The starting design is a nanobody that sits against helices and loops of a DUF1801 domain-containing protein from unclassified Roseateles, gripping mainly through CDR3 with help from CDR1. All structures and binding outcomes here are computed, with no affinity measurements behind them.

Target sequence: MILTAAKTPDEYIACHRAGSWQRVYAEALRAVVHESAPQLEERLKWGHLVYFNAADEPVLLIRIEPQRLLFGFWQGQRLRHIEPQLRPGGKYQMATLELREGTVLDRAEMLQLVAEAAELGWDQG

Starting design: QVQLQESGGGLVQAGGSLRLTCALSERPRSINEVGWFRQPPGKEREFVASLRWIDGSTHYTDSVKGRFTISRDNAENTLYLQMNSLKTEDTAVYYCAAGPLVGSTRPGDYHYWGQGTQVTVSS

Predicted structure:
Amino acid sequence: MILTAAKTPDEYIACHRAGSWQRVYAEALRAVVHESAPQLEERLKWGHLVYFNAADEPVLLIRIEPQRLLFGFWQGQRLRHIEPQLRPGGKYQMATLELREGTVLDRAEMLQLVAEAAELGWDQG
Amino acid sequence: QVQLQESGGGLVQAGGSLRLTCALSERPRSINEVGWFRQPPGKEREFVASLRWIDGSTHYTDSVKGRFTISRDNAENTLYLQMNSLKTEDTAVYYCAAGPLVGSTRPGDYHYWGQGTQVTVSS
């Protein structure tokens, strides 16, 4: 059962066992987001970390699960040229990178992925 | 949980050599990069060298290139830093570190840390 007492992003991370691989990866990705796209606002929303742009649109998420970590992007289908492992699914143009223990994370790629995601708006025609 | 233990520090004359060793208690699959950082007296911790676990590729800060060599022994879960042509500026506490992001030189991207070993280079 997922603990729902967390009210802040820091509390969400702290609810997971220190040193677990999911928390280690989540902290690393959180740092990447803060470096690459400091303009995004980090919130605890819908039970996990969600990052919003200035127009209050969700851009990306970090969700810790018992056997995986999700790094999801609302416009992720437009980012597959950077990370081909992004899997389309969900609403809008979402695509998600599923991380497992042992997934190799390249810092430069992650920074590029987040930076480009942060510059994508929702399809506003 | 992974534990890192440095050894091999000490006092050495300028121009001398030391070899630092870092023993990892295990290598969980979340460790993708390993490396060495140092904290000179009164300064912030700074990057020295790193090694990508999967292919062994290495990266060095400019001030140690050609003098320091990072290497590993997979059978022993051990990381090394061979330090040659030591200078007084190399005086620092040296830390072994490991983390999930490859290609990083930032301390904040490394999750696991050792306690440090002192290297003092005298003139």

Numbering runs sequentially along each chain and follows no antibody scheme. In CDR3, binder L101 nestles against target A28, L105 and R107, while binder V102 forms backbone hydrogen bonds with target L105 and R107. Salt bridges join binder R106 to target E35 and binder D109 to target R107. In CDR1, binder R29 and S30 rest on target E101 and Y25, respectively. All substitutions are in the binder, each made on the best design so far and judged against it.

## Trial 1

Problem: What does L101Q/R106E do to the starting design?

Solution: It is predicted to diminish binding greatly, leaving no reliable pose. Glutamine makes a hydrophobic contact polar, and glutamate would face target E35 with a like charge. Either could be responsible.

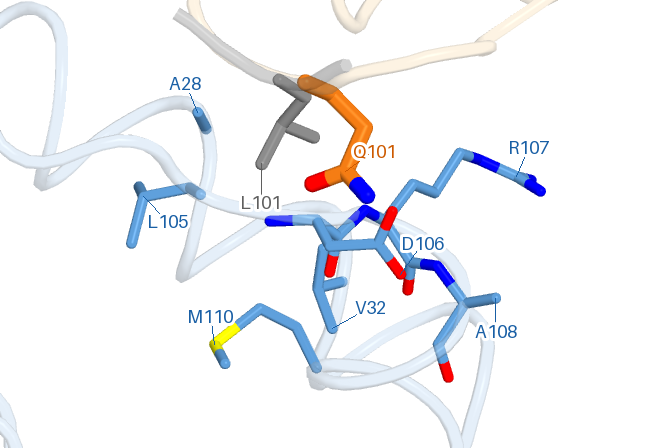
L101Q overlaid on the earlier pose near target A28, L105 and R107, with the old side chain gray, the new one orange and target residues blue. The close-ups each come from a single predicted structure, whose polar contacts are dashed; the text counts only contacts that most of the models share.

## Trial 2

Problem: How does P28E/L101Y fare?

Solution: It is a far poorer predicted binder, with uncertain placement. Binder P28 has no regular target contact, so suspicion falls on tyrosine, perhaps too bulky for leucine's place among target A28, L105 and R107.

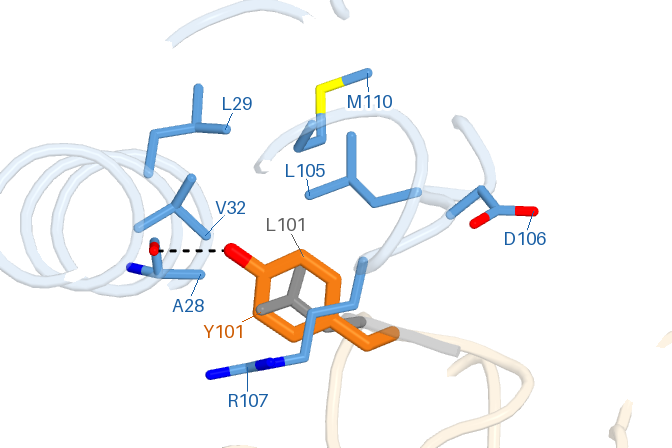
L101Y beside target A28, L105 and R107.

## Trial 3

Problem: What follows from I54Y/P100V/H111T?

Solution: The combination is predicted to boost binding and is carried forward. In CDR2, Y54 lies against target V104, which isoleucine only grazes. In CDR3, V100 keeps target Y25, and T111 keeps target V24 but loses the hydrogen bond to target E27. The ring's broader surface may outweigh such losses, though its effect is not isolated.

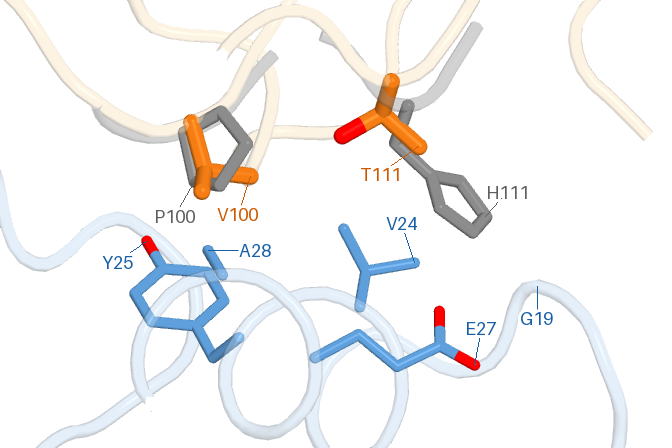
P100V/H111T near target V24, Y25 and E27.

## Trial 4

Problem: Does R29Y/V102I/Y112R help or hurt?

Solution: The result is a much poorer predicted binder without a dependable pose. It replaces R29, which hydrogen-bonds to the backbone of target E101, and enlarges V102 beside target V104 and D106. Crowding there might disturb the backbone pairing, while binder Y112 has little contact to lose.

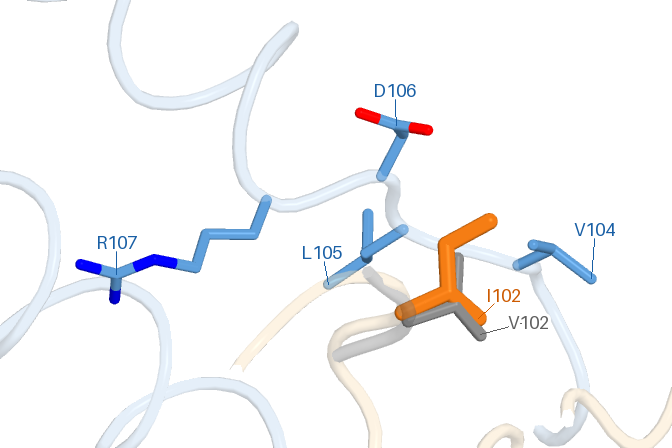
V102I beside target V104, L105, D106 and R107.

## Trial 5

Problem: What is the effect of R29L/T111E?

Solution: This better predicted binder becomes the best design so far. Binder L29 stays against target E101 without arginine's hydrogen bond, and binder E111 only skims target V24 and A28. Elsewhere, binder N32 gains a hydrogen bond to target Y25, and binder D109 settles against target R107, so the benefit may be indirect.

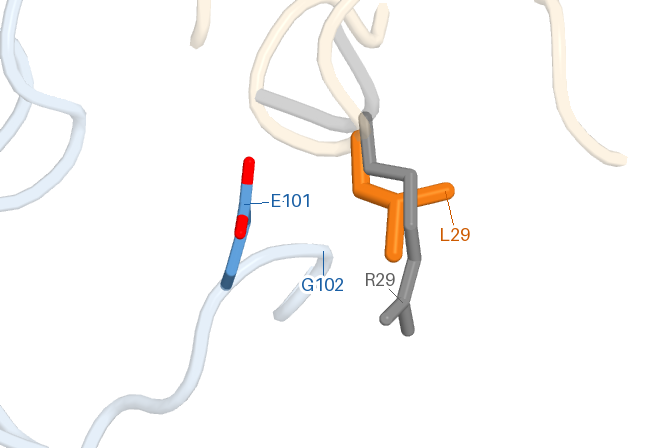
R29L near target E101 and G102.

## Trial 6

Problem: How does S30I/L101Y/S104Q compare?

Solution: It is predicted to diminish binding sharply, and no convincing pose emerges. Binder S30, against target Y25, and binder S104, near target R107, both grow. L101Y appears in a second large loss, again suggesting a poor fit without proving it.

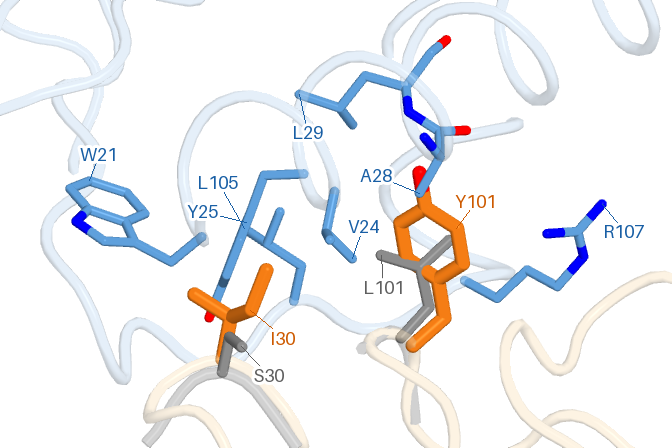
S30I/L101Y overlaid on the earlier pose near target Y25, L105 and R107.

## Trial 7

Problem: What happens with E33R/Y54N/E111N?

Solution: A far poorer predicted binder results, with its position unresolved. Binder E33 and E111 have little direct contact to give up, so losing the ring on target V104 is one plausible cause. The shift toward positive charge is another.

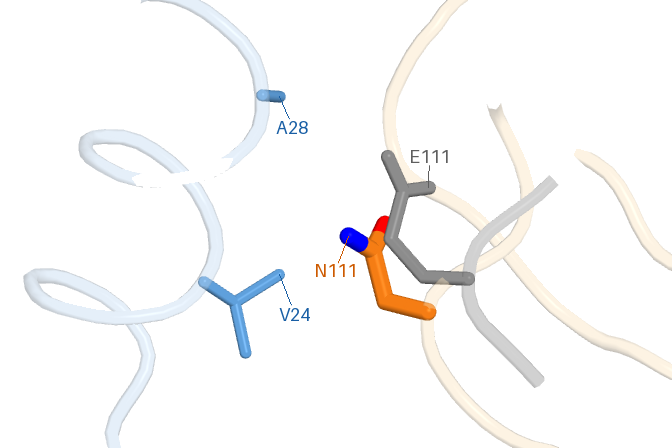
E111N near target V24 and A28.

## Trial 8

Problem: What does V102N/S104R do in CDR3?

Solution: The pair is predicted to diminish binding greatly, with no trustworthy pose. Polar asparagine probably suits target V104 less than valine does, and the new arginine may be repelled by target R107.

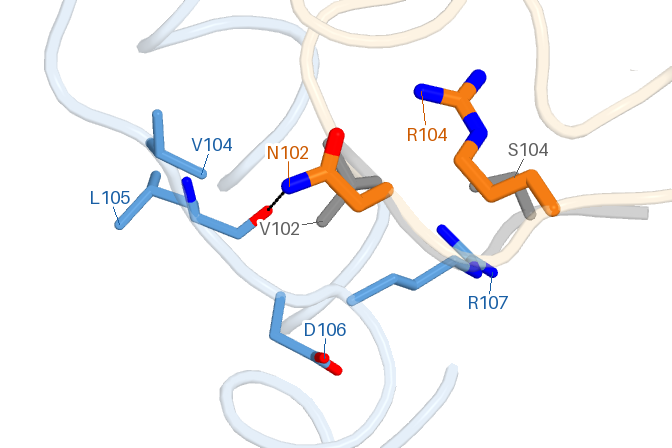
V102N/S104R beside target V104, D106 and R107.

## Trial 9

Problem: Where does L29R/Y54S lead?

Solution: It gives a poorer predicted binder. Arginine touches target E101 as leucine does, but little S54 loses hold of target V104. That lost packing is the likelier explanation.

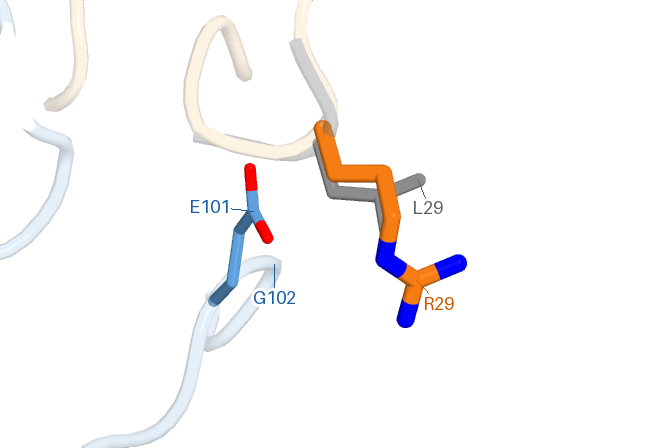
L29R near target E101 and G102.

## Trial 10

Problem: How does S30W/V102M/S104W fare?

Solution: It is a much poorer predicted binder that cannot be placed reliably. Larger side chains replace small ones facing target Y25, V104 and R107, and may keep CDR3 too far away for backbone pairing.

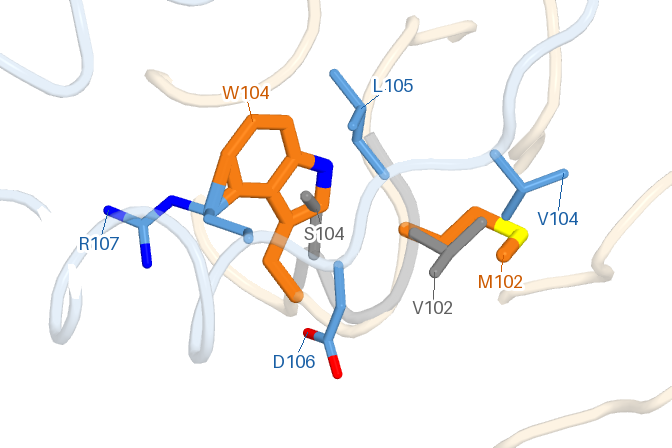
V102M/S104W beside target V104, D106 and R107.

## Trial 11

Problem: Does Y54M/R106N/Y112V help or hurt?

Solution: These substitutions are predicted to diminish binding severely, leaving the pose in doubt. They remove the rings resting on target V104 and V24, along with the positive charge paired with target E35. Their separate costs are unknown.

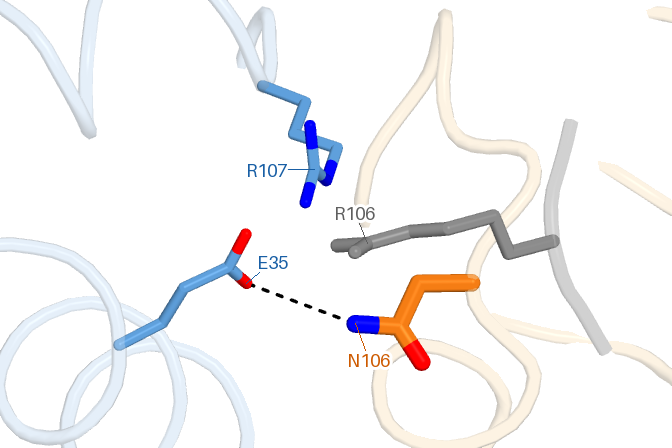
R106N near target E35 and R107.

## Trial 12

Problem: What follows from G103R/Y112S?

Solution: The variant is a far poorer predicted binder, although binder R103 gains a salt bridge to target D106. Binder S112 no longer holds target V24, and binder S30 loses target Y25. Lost packing, or the loss of glycine's flexibility in CDR3, may outweigh the new bridge.

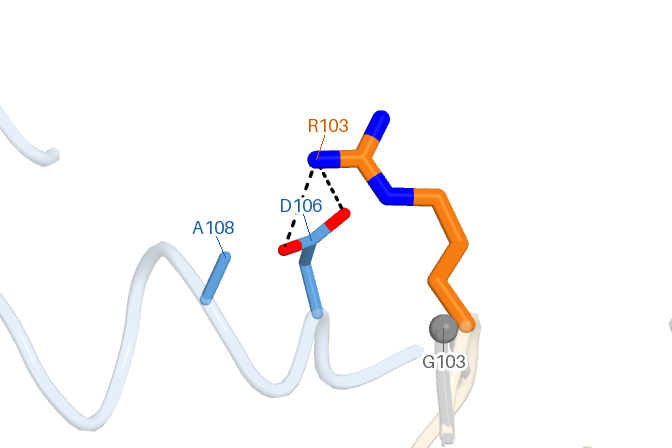
G103R near target D106 and A108.

## Trial 13

Problem: What is the effect of L29V/V102L/R106Y?

Solution: The set is predicted to diminish binding greatly. Binder L102 keeps the backbone hydrogen bonds but loses target D106, binder V29 loses target E101, and binder Y106 trades the salt bridge with target E35 for packing against target R107. Backbone pairing alone seems insufficient.

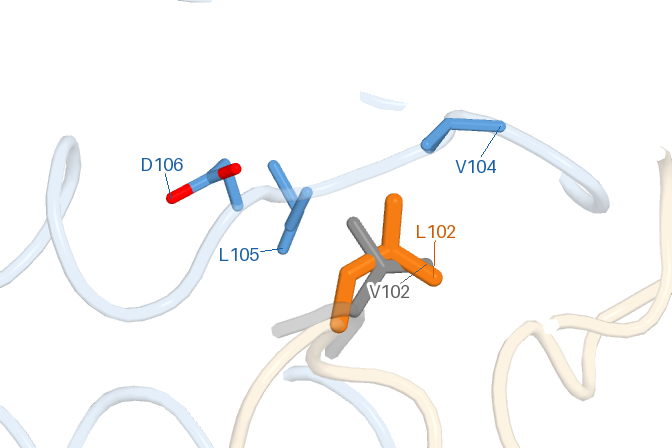
V102L beside target V104, L105 and D106.

## Trial 14

Problem: How does L29R/E33L compare?

Solution: It is predicted to boost binding and becomes the best design so far. Binder R29 stays on target E101, and neither side chain at binder position 33 makes lasting target contact. Binder L101 gains target V32, while binder N32 loses its hydrogen bonds to the target and binder V102 loses target D106. These contacts do not clearly explain the gain.

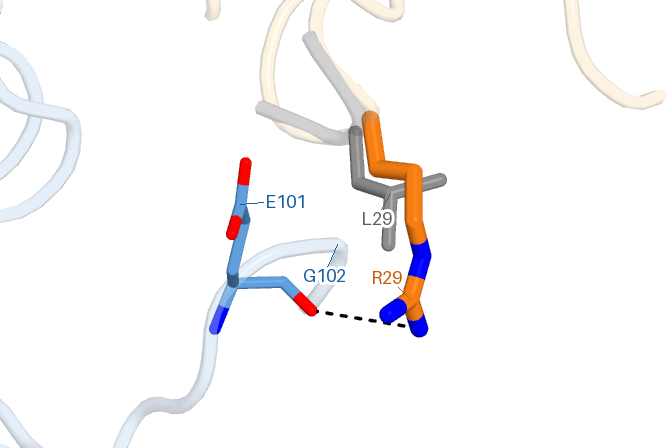
L29R beside target E101 and G102.

## Trial 15

Problem: What happens with N32L/L101D/Y112H?

Solution: This is a much poorer predicted binder, lacking a credible pose. Binder N32 and Y112 only brush the target beforehand, so the likeliest cause is aspartate, whose charge would be costly to bury against target V32 and L105.

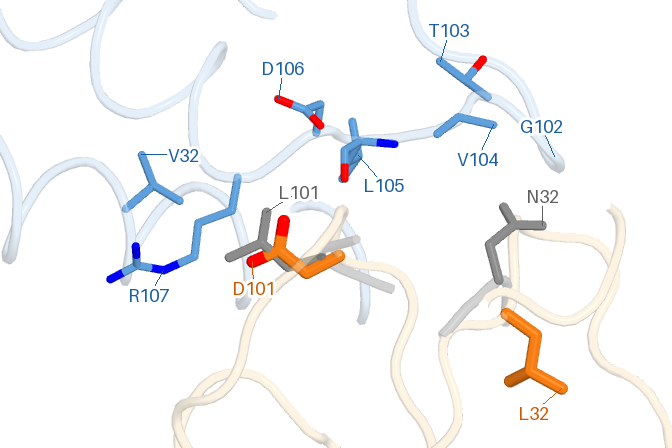
N32L/L101D overlaid on the earlier pose near target V32, V104 and L105.

## Trial 16

Problem: Where does S30Q/L101M/S104N lead?

Solution: It is predicted to diminish binding sharply. Yet binder Q30 adds target W21, binder M101 adds target A28, L29 and M110, and binder E111 bridges to target R107. Meanwhile, binder V102 loses target V104, and E111 leaves target V24. The added contacts may come at the expense of more useful ones.

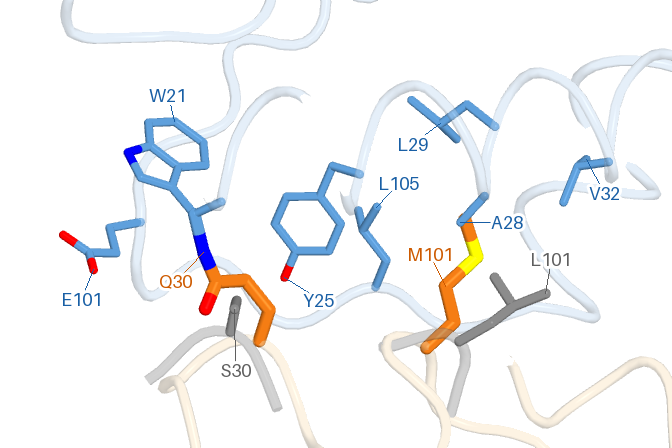
S30Q/L101M among target W21, Y25, A28, V32 and L105.

## Trial 17

Problem: What does Y54W/D109Q do?

Solution: A far poorer predicted binder results. Tryptophan still covers target V104, while binder Q109 exchanges the salt bridge with target R107 for hydrogen bonds to target E35 and R107. Neutral hydrogen bonds may not replace that charge pair, though the larger ring could also contribute.

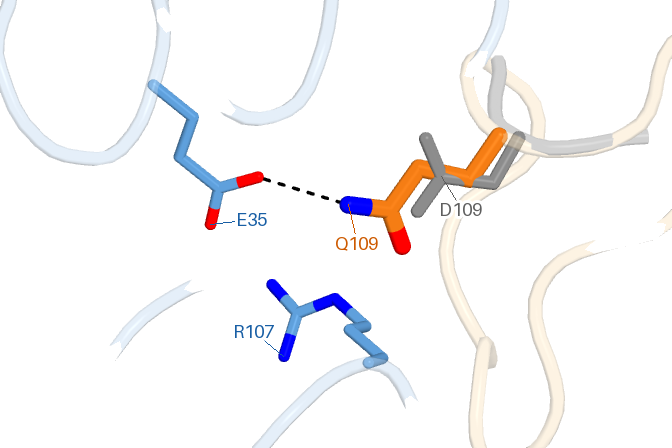
D109Q near target E35 and R107.

## Trial 18

Problem: How does P28K/E111Y fare?

Solution: The pair is predicted to diminish binding greatly. Binder K28, Y111 and Y112 all gain hydrogen bonds to the backbone of target G19, and Y111 retains glutamate's contact with target V24. The contacts leave this loss unexplained.

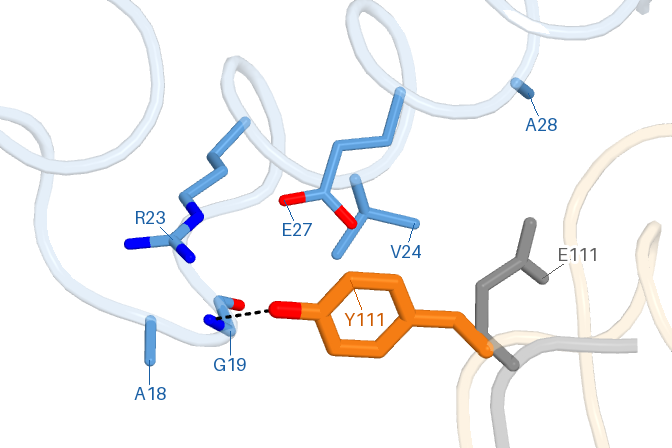
E111Y near target G19 and V24.

## The final design

The best design overall comes from trial 14. It differs from the start by E33L/I54Y/P100V/H111E and is a far better predicted binder, with a confidently modelled interface.

Final sequence: QVQLQESGGGLVQAGGSLRLTCALSERPRSINLVGWFRQPPGKEREFVASLRWYDGSTHYTDSVKGRFTISRDNAENTLYLQMNSLKTEDTAVYYCAAGVLVGSTRPGDYEYWGQGTQVTVSS

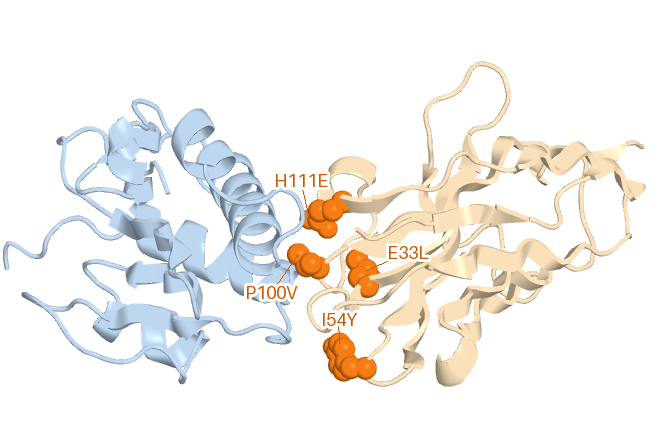
The whole final complex, with the target pale blue, the binder pale orange and side chains that differ from the start as orange spheres.

The predictions favor a compact hydrophobic core in CDR3: binder L101 against target V32, L105 and R107, and binder V102 against target V104, its backbone paired with target L105 and R107. Beside these, they favor complementary charges, with binder R106 facing target E35 and binder D109 facing target R107. Every variant altering one of these binder positions fares far worse, although each carries other substitutions too.

Around this core, the favored design has tyrosine at binder position 54 over target V104, a small serine at 30 against target Y25, and valine at 100 against target V24 and Y25. Binder positions 29 and 111 accept some variation.

The predictions argue against polar, charged or bulkier replacements at binder 101 and 102, against enlarging binder 30, 103 or 104, and against removing either salt bridge. They favor preserving the close fit on the target's V104 to R107 loop over collecting extra contacts at its edges.